Reshaping a minibinder against a DUF4440 protein

The starting design is an 89-residue helical minibinder that rests mainly its fourth and fifth helices against its target, a DUF4440 domain-containing protein from Heligmosomidae.

Target sequence: METFYSSGNIDKLIEYYHPDAVSVDKGRNIAYGIQGIKQMYSKYFGAYGPTKFEVTDEKYQGTEDYLVLHCRCKMESKIQGAEDVRIVSIWKKHDGKWLVYHEEYSDAT

Starting binder: QSVSELDSILKKSPKEREKLINILLKIIVEDDDDDDDDDDDEEILSILQSLSNRQLAFLYVLHKNIGMDSPSMKSFMMHQYLFNSIFAQ

In silico complex, binder last:
Amino acid sequence: METFYSSGNIDKLIEYYHPDAVSVDKGRNIAYGIQGIKQMYSKYFGAYGPTKFEVTDEKYQGTEDYLVLHCRCKMESKIQGAEDVRIVSIWKKHDGKWLVYHEEYSDAT
Amino acid sequence: QSVSELDSILKKSPKEREKLINILLKIIVEDDDDDDDDDDDEEILSILQSLSNRQLAFLYVLHKNIGMDSPSMKSFMMHQYLFNSIFAQ
């Protein structure tokens, strides 16, 4: 159903991002802050459409206030085909709520 | 206690998946001082039921190994859910 392509869900997703967050798609894009990251995900939503994900190699480390997550993600998009990426995300505890503070995507090939 | 080990168990046993969902629900709801808000419980359960076995396993592993508290678990769960709703088929 094409109706699942809702900008409202991106608006909700971005509520879990720190106001000062940075998202880096290495060699392709750098998104600064909530507005930049929202625009980046809106672009990806349009470019990739419905996508299957297979996540592996999950690793984590952290303290009470910081969490670093690593994983490998194979994506299969009907529009863009297959991509294999490594993802690093840093979550930061802010006023009792965990928010994404940094994320990076890089080609795993 | 790895994500891969737990994922393997969940793939073979719907009962183990159900048990894990109920454990995670209890963990996430327990920090909420809202004494009688059953609507939040139903929403959280519905979200957990929508997650993959691997996503459920990762939530549990984070709780067990890092001691991630209930609000943290909820935030991570919600991020996984919303990302799925936007991009996954």
């Amino acid at each position: 159903m094409e109706t699942f392509y809702s900008s409202g869900n991106i608006d909700k997703l971005i509520e879990y991002y720190h106001p000062d967050a940075v998202s880096v798609d290495k060699g392709r894009n750098i998104a600064y802050g909530i507005q930049g990251i929202k625009q980046m995900y809106s672009k990806y939503f349009g470019a990739y459409g419905p996508t299957k994900f297979e996540v592996t190699d999950e690793k984590y480390q952290g303290t009470e206030d910081y969490l670093v997550l690593h994983c490998r993600c194979k994506m299969e998009s009907k529009i863009q085909g297959a991509e294999d990426v490594r993802i690093v995300s840093i979550w930061k505890k802010h006023d009792g709520k965990w928010l994404v503070y940094h994320e990076e995507y890089s080609d795993a090939t | 206690q790895s994500v891969s080990e737990l994922d393997s168990i969940l793939k073979k046993s719907p009962k183990e998946r159900e048990k894990l969902i109920n454990i995670l629900l209890k963990i996430i709801v327990e920090d909420d001082d809202d004494d009688d808000d059953d609507d939040d419980d139903e929403e959280i359960l519905s979200i957990l039921q929508s997650l993959s076995n691997r996503q459920l396993a990762f939530l549990y592993v984070l709780h067990k190994n890092i001691g991630m508290d209930s609000p943290s678990m909820k935030s991570f769960m919600m991020h996984q859910y919303l990302f799925n709703s936007i991009f996954a088929q």

Binder helix 4 lies along the target's Val55, Glu58 and Tyr60. Helix 5 covers a largely hydrophobic surface running from target Trp98 and Trp91, past Leu13, to Tyr41, Phe45 and Phe53.

All structures and outcomes here are computer predictions, not measurements. Each variant is made from, and compared with, the best design so far, called the template. Its replacements carry forward only if it ranks better.

1. What happens with Val3Leu, Phe83Ala and Phe87Leu? The variant ranks far worse. Leu3 still meets target Glu58, but Ala83 cannot reach target Tyr41 and Phe53. Leu87 keeps the backbone hydrogen bond to target Thr51 while losing Tyr41, Tyr44 and Phe45. Removing both rings probably leaves this aromatic patch poorly covered.

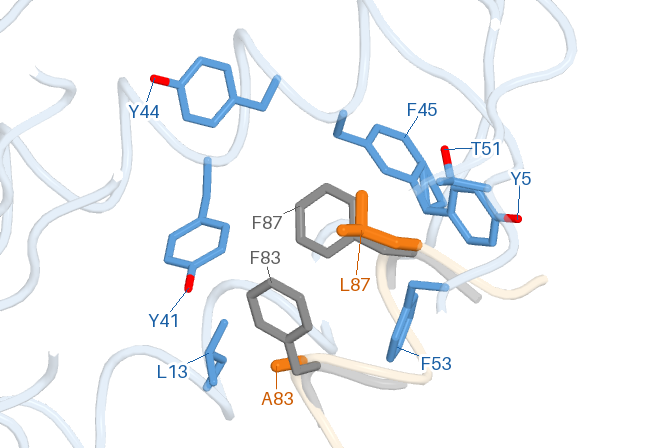
Phe87Leu and Phe83Ala, with old side chains in gray, new ones in orange, and target residues, including Tyr41 and Phe53, in blue. In every panel, a dashed line is a polar contact in that particular model; the description keeps to bonds found in a majority of the models.

2. How do His79Ile, Phe83Trp and Ile86Thr fare? They are predicted to weaken binding greatly. Ile79 cannot make histidine's hydrogen bond to target Tyr17, and the smaller, more polar Thr86 keeps target Ile10 but loses Asn9, Leu13 and Phe45. Trp83 adds bulk without finding new partners.

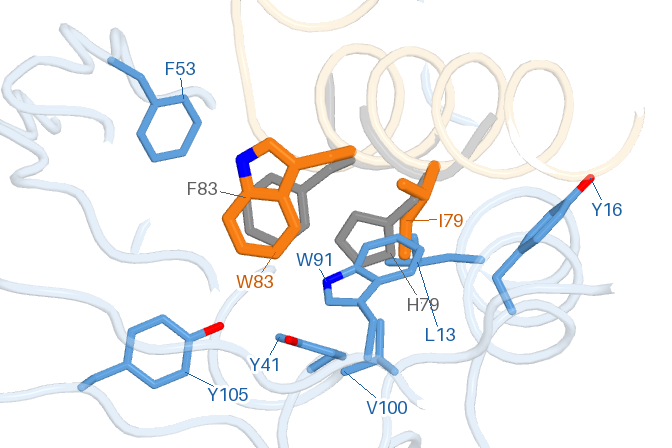
His79Ile and Phe83Trp among target Leu13, Tyr41, Phe53 and Trp91.

3. What comes of Arg54Leu, Phe76Asp, Leu82Met and Ile86Phe? The modelled interface deteriorates sharply. The binder has no reliable placement, so its new contacts are unknown. Plausible causes are the charge Asp76 brings to a site beside target Leu69 and Trp91, and Leu54's inability to form a salt bridge with target Glu58.

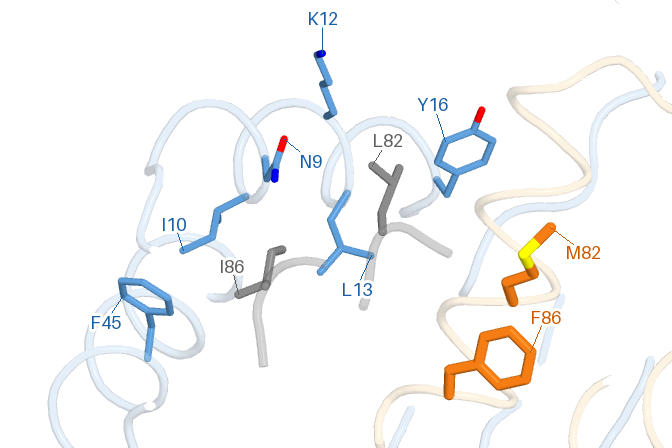
Ile86Phe and Leu82Met, laid onto the template's pose, near target Ile10, Leu13 and Phe45.

4. Where do Val3Ile, Arg54Lys, Phe58Val and Phe76Gly lead? This variant ranks far worse, and its position on the target is uncertain. The first two replacements are chemically mild, but the others remove the rings that lie against target Tyr60 and Trp91. Glycine may also loosen helix 5.

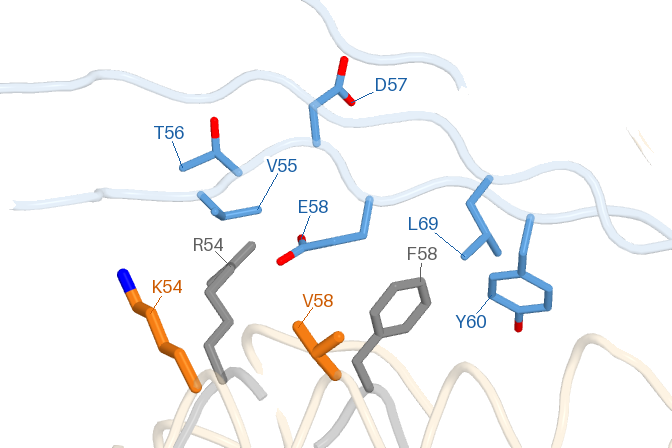
Arg54Lys and Phe58Val, overlaid on the template's pose, with target Val55, Glu58 and Tyr60.

5. What about Met68Glu, Phe76Arg, Ile86Met and Phe87Leu? They are expected to reduce affinity substantially, and no dependable arrangement of the complex emerges. Arg76 puts a charge where phenylalanine meets the hydrophobic target residues Leu69 and Trp91, a likely mismatch, though the other replacements may contribute.

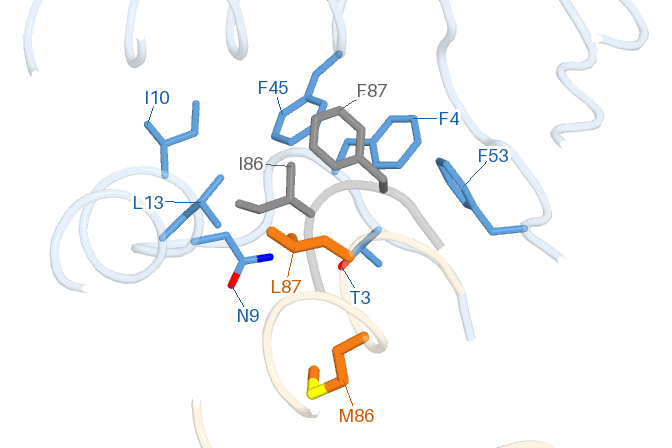
Phe87Leu and Ile86Met with target Ile10, Leu13, Phe45 and Phe53.

6. How does the design respond to Val3Ile, Val61Asp and Phe83Met? It ranks better and becomes the template. Val61 only rests against target Tyr60, whereas Asp61 adds hydrogen bonding, which suits a ring bearing a hydroxyl. Flexible Met83 trades target Phe53 for Leu13 while keeping Tyr41. Ile3 stays on target Glu58, and binder Met68 now reaches target Trp98. The new hydrogen bonding may help, but no replacement can be credited alone.

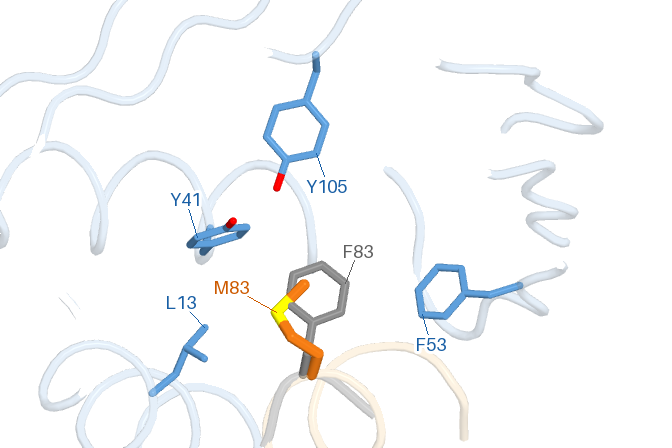
Phe83Met among target Leu13, Tyr41, Phe53 and Tyr105.

7. What do Ile3Phe, Leu82Met and Ser85Ala do? The modelled interface deteriorates greatly. Met82 exchanges target Tyr16 for Asn9, Phe3 remains on target Glu58, and Ala85, like the serine, only grazes the surface. These modest shifts do not explain so large a drop.

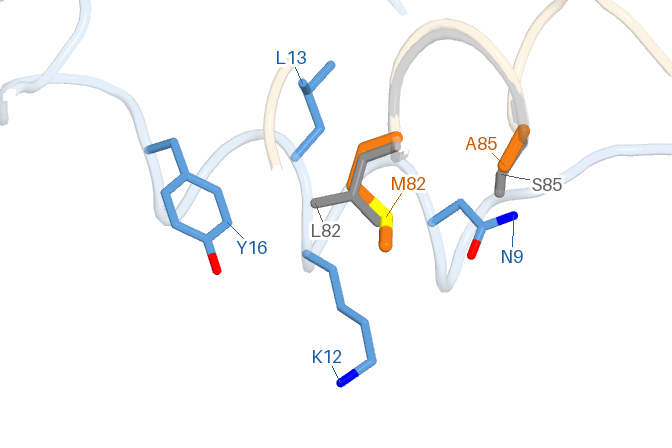
Leu82Met and Ser85Ala beside target Asn9, Lys12, Leu13 and Tyr16.

8. What follows from Ile3Leu, Arg54Phe, Phe76Tyr and Met78Gln? Binding is predicted to weaken markedly. Phe54 touches target Glu58 but cannot reproduce arginine's salt bridge to it or the hydrogen bond to the Val55 backbone. Leu3 loses its hold, and Tyr76 swaps target Leu67 and Trp98 for Leu69. Gln78 gains a hydrogen bond to target Tyr16, apparently too little to compensate.

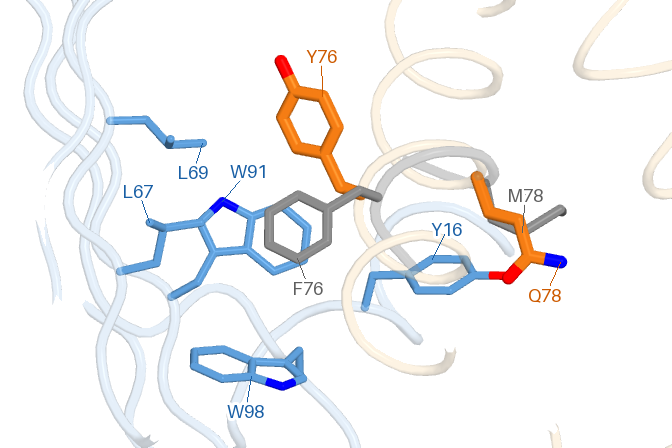
Phe76Tyr and Met78Gln with target Tyr16, Leu69, Trp91 and Trp98.

9. How does a variant with Asp69Arg, His79Ile and Phe87Gln compare? It ranks far worse. Arg69 forfeits the salt bridge to target Lys93, and Ile79 the hydrogen bond to target Tyr17. Gln87 bonds to the backbone of target Phe53 instead of Thr51 and leaves Tyr41, Tyr44 and Phe45. Binder Ile86 also loses packing, suggesting that the end of helix 5 is poorly seated.

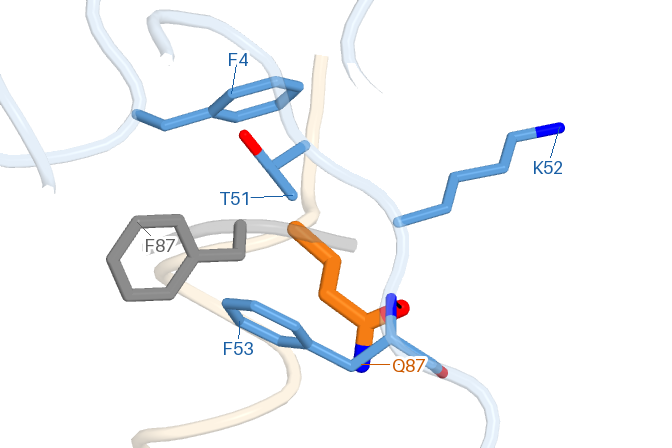
Phe87Gln, with the old binder laid onto the new pose, near target Thr51, Lys52 and Phe53.

10. What is the effect of Met68Arg, Phe76Glu, Met78Phe and Phe87Tyr? A large reduction in affinity is expected, and the binder cannot be placed with confidence. Glu76 is a reasonable suspect, since a carboxylate is a poor substitute for a ring set against target Leu67, Trp91 and Trp98.

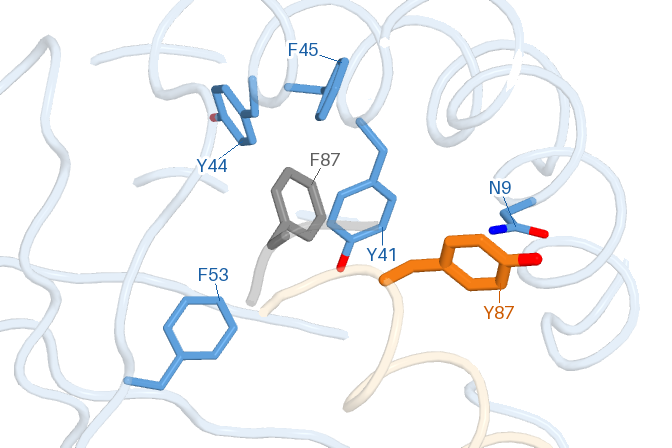
Phe87Tyr, superimposed on the template's pose, with target Tyr41, Tyr44, Phe45 and Phe53.

11. How do Arg54Thr, Phe58Trp and Asn65Met play out? The modelled interface deteriorates severely. Short Thr54 loses arginine's bonds to target Val55 and Glu58. Trp58 keeps target Leu69 but leaves Glu58 and Tyr60, and Met65 touches that tyrosine without asparagine's hydrogen bond. Binder Asp61 loses its backbone hydrogen bond too, so helix 4 seems less well anchored.

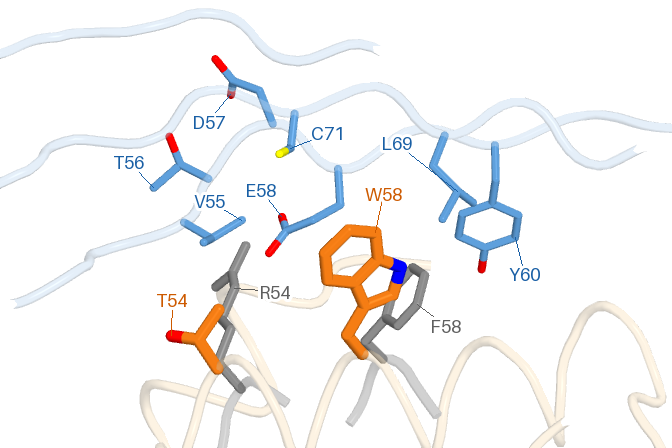
Phe58Trp and Arg54Thr near target Val55, Glu58, Tyr60 and Leu69.

12. What results from Phe58Trp, Asp61Asn, Ser75Glu and Met78Ile? The variant ranks far worse. Asn61 and Ile78 preserve their predecessors' contacts, while Trp58 loses target Glu58. Glu75 shifts its packing from target Trp98 to Lys97 but still bonds to the Trp98 backbone. The larger side chains may fit awkwardly, though the contacts offer no clear explanation.

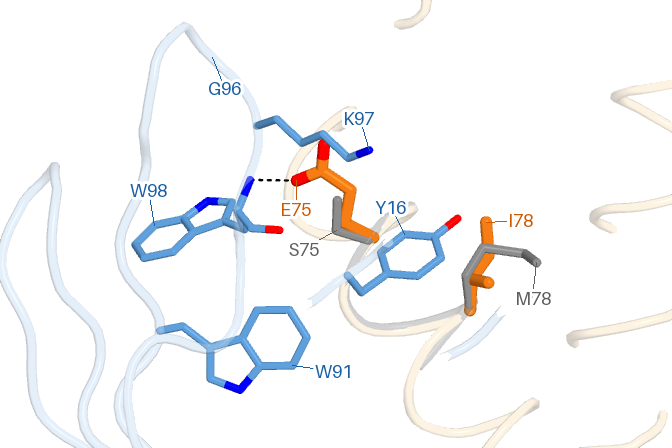
Ser75Glu and Met78Ile beside target Tyr16, Lys97 and Trp98.

13. Where do Asp69Glu, Pro71Leu and Phe87Leu leave the design? It ranks about the same, so the template stays. Glu69 drops the salt bridge to target Lys93, while Leu71 gains packing on that lysine and target Gly96. Leu87 loses target Tyr41 and Tyr44 but retains Phe45, Phe53 and the backbone bond to Thr51. The losses are either minor or offset by the gain.

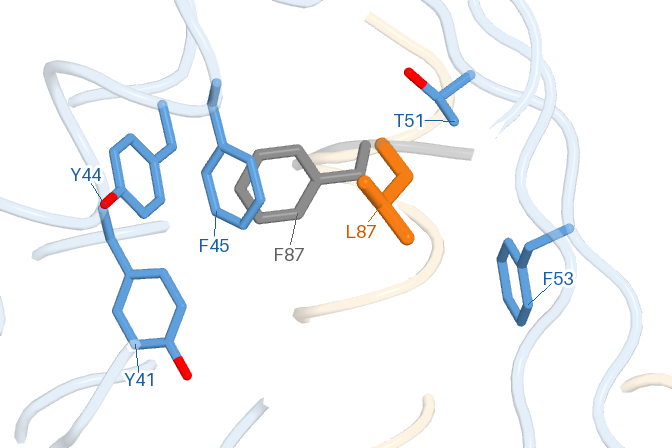
Phe87Leu with target Tyr41, Phe45, Thr51 and Phe53.

14. What happens when the binder takes Tyr60Leu, Ile66Gln, Leu82His and Ile86Phe? The set is expected to enhance affinity, and this variant becomes the template. Phe86 gives up target Asn9 and Leu13, keeps Ile10 and Phe45, and adds Tyr41, plausibly a good match of ring to aromatic patch. Gln66 and His82 retain the old partners, and binder position 60 has no lasting contact before or after. The gain comes even though binder Asn65 leaves target Tyr60 and binder Asp69 loses its salt bridge.

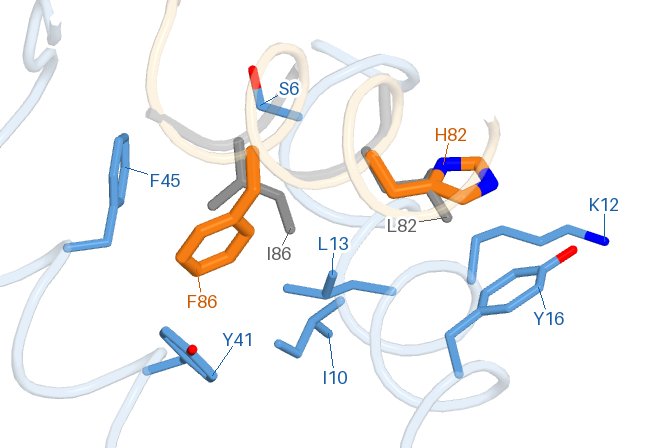
Ile86Phe and Leu82His among target Ile10, Leu13, Tyr16, Tyr41 and Phe45.

15. What do Gln66Val, Met83Trp and Phe87Leu bring? They are predicted to weaken binding considerably. Val66 no longer reaches target Leu67, and Leu87 loses target Tyr41, which Trp83 now touches. Since Leu87 is tolerated in variant 13, bulky Trp83 or shorter Val66 may matter more, although the template has since changed.

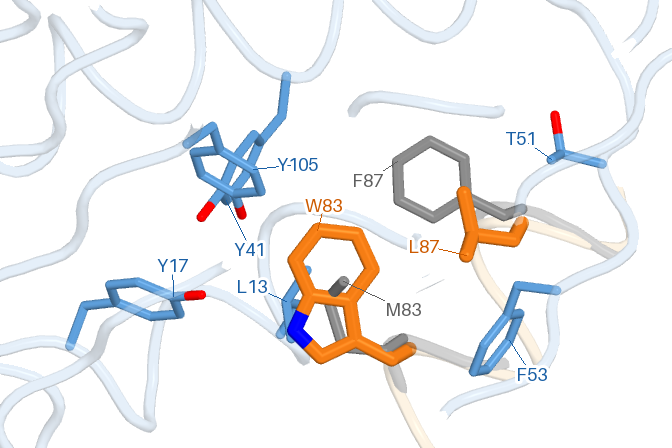
Phe87Leu and Met83Trp near target Leu13, Tyr41, Thr51 and Phe53.

16. How do Leu62Val, Phe76Asp and Tyr81Trp compare with the template? They rank far worse, with no trustworthy binding geometry. In the template, binder Leu62 touches target Tyr60 and binder Tyr81 has no consistent partner. Suspicion again falls on position 76, because every variant lacking a ring there also lacks a clear placement.

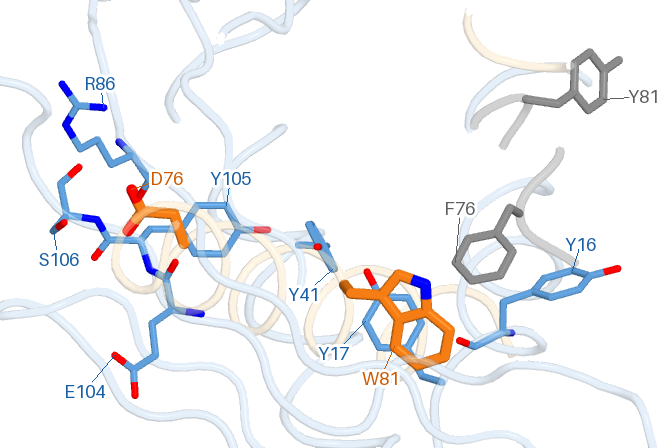
Tyr81Trp and Phe76Asp, laid onto the template's pose, with target Tyr16, Tyr17 and Tyr41.

17. What of Arg54Lys, Ser72Thr, Asn84Gln and Phe86Trp? The modelled interface deteriorates steeply. The binder shifts, and Lys54, despite its charge, keeps none of arginine's contacts with target Val55, Thr56 and Glu58. Thr72 adds target Leu67, and Gln84 stays peripheral. Trp86 spreads onto target Asn9 and Ser42 and hydrogen bonds to the Tyr41 backbone, but the losses along helix 4 seem to outweigh this.

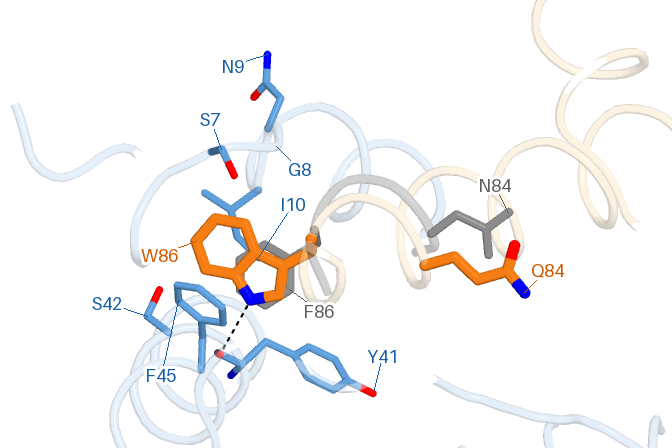
Phe86Trp and Asn84Gln with target Asn9, Ile10, Tyr41, Ser42 and Phe45.

18. How does the binder fare with Phe58Ser, Pro71Ala, Ser72Pro and Phe86Trp? Predicted affinity is essentially unchanged, and the template is kept. The binder shifts, with Trp86 again bonding to the backbone of target Tyr41. Ser58 trades ring packing for a hydrogen bond to target Glu58. Pro72 adds target Leu67 but loses the hydrogen bond to Trp98, which Ala71 only brushes. Binder Gln66 gains bonds to the backbone of target Glu58 and Tyr60, perhaps balancing those that binder Asp61 loses.

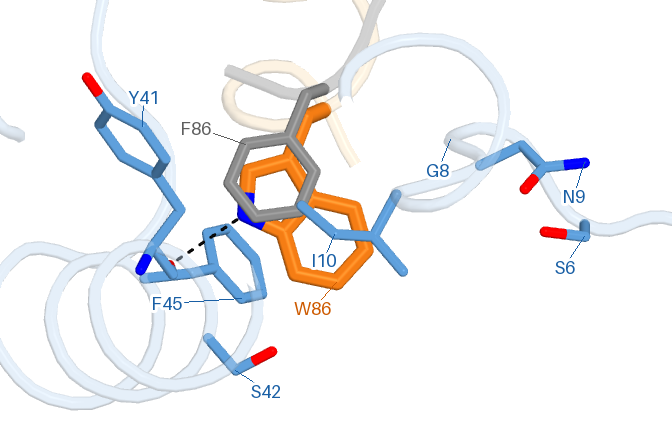
Phe86Trp beside target Gly8, Asn9, Ile10, Tyr41 and Phe45.

The best design overall is variant 14, which ranks far better than the start and has a confidently predicted interface. It carries Val3Ile, Val61Asp and Phe83Met from variant 6, plus Tyr60Leu, Ile66Gln, Leu82His and Ile86Phe.

Final binder: QSISELDSILKKSPKEREKLINILLKIIVEDDDDDDDDDDDEEILSILQSLSNRQLAFLLDLHKNQGMDSPSMKSFMMHQYHMNSFFAQ

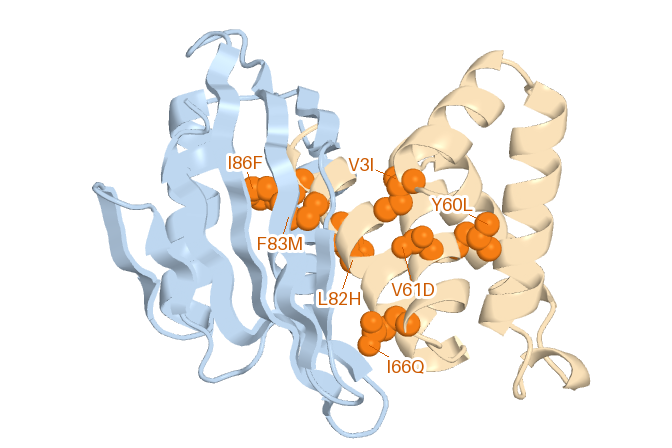
The whole final complex, with the target in pale blue, the binder in pale orange and side chains that differ from the start as orange spheres.

What does this target want from a binder? Replacements always come in groups here, so preferences at single positions are inferences. On helix 4, the predictions favor arginine at 54, pairing with target Glu58 and bonding to the Val55 backbone. Every variant without it ranks far worse, even those with lysine. Around target Tyr60, they favor a mix of packing and hydrogen bonding, supplied by binder Phe58, Asp61, Leu62 and Gln66.

On helix 5, the predictions favor phenylalanine at 76 against target Leu67, Trp91 and Trp98, small residues at binder positions 72 and 75, and histidine at 79 to bond with target Tyr17. Further along, binder His82 and Met83 cover target Leu13, while aromatic rings at binder positions 86 and 87 meet the target's Tyr41, Phe45 and Phe53 patch.

The binder's Asp69 salt bridge appears dispensable, and Ser58, Trp86 and Leu87 are tolerated in some combinations. The predictions argue against a charge or glycine at binder position 76, replacing Arg54, isoleucine at 79, tryptophan at 58 or 83, and shrinking the side chains at 83 and 87 together.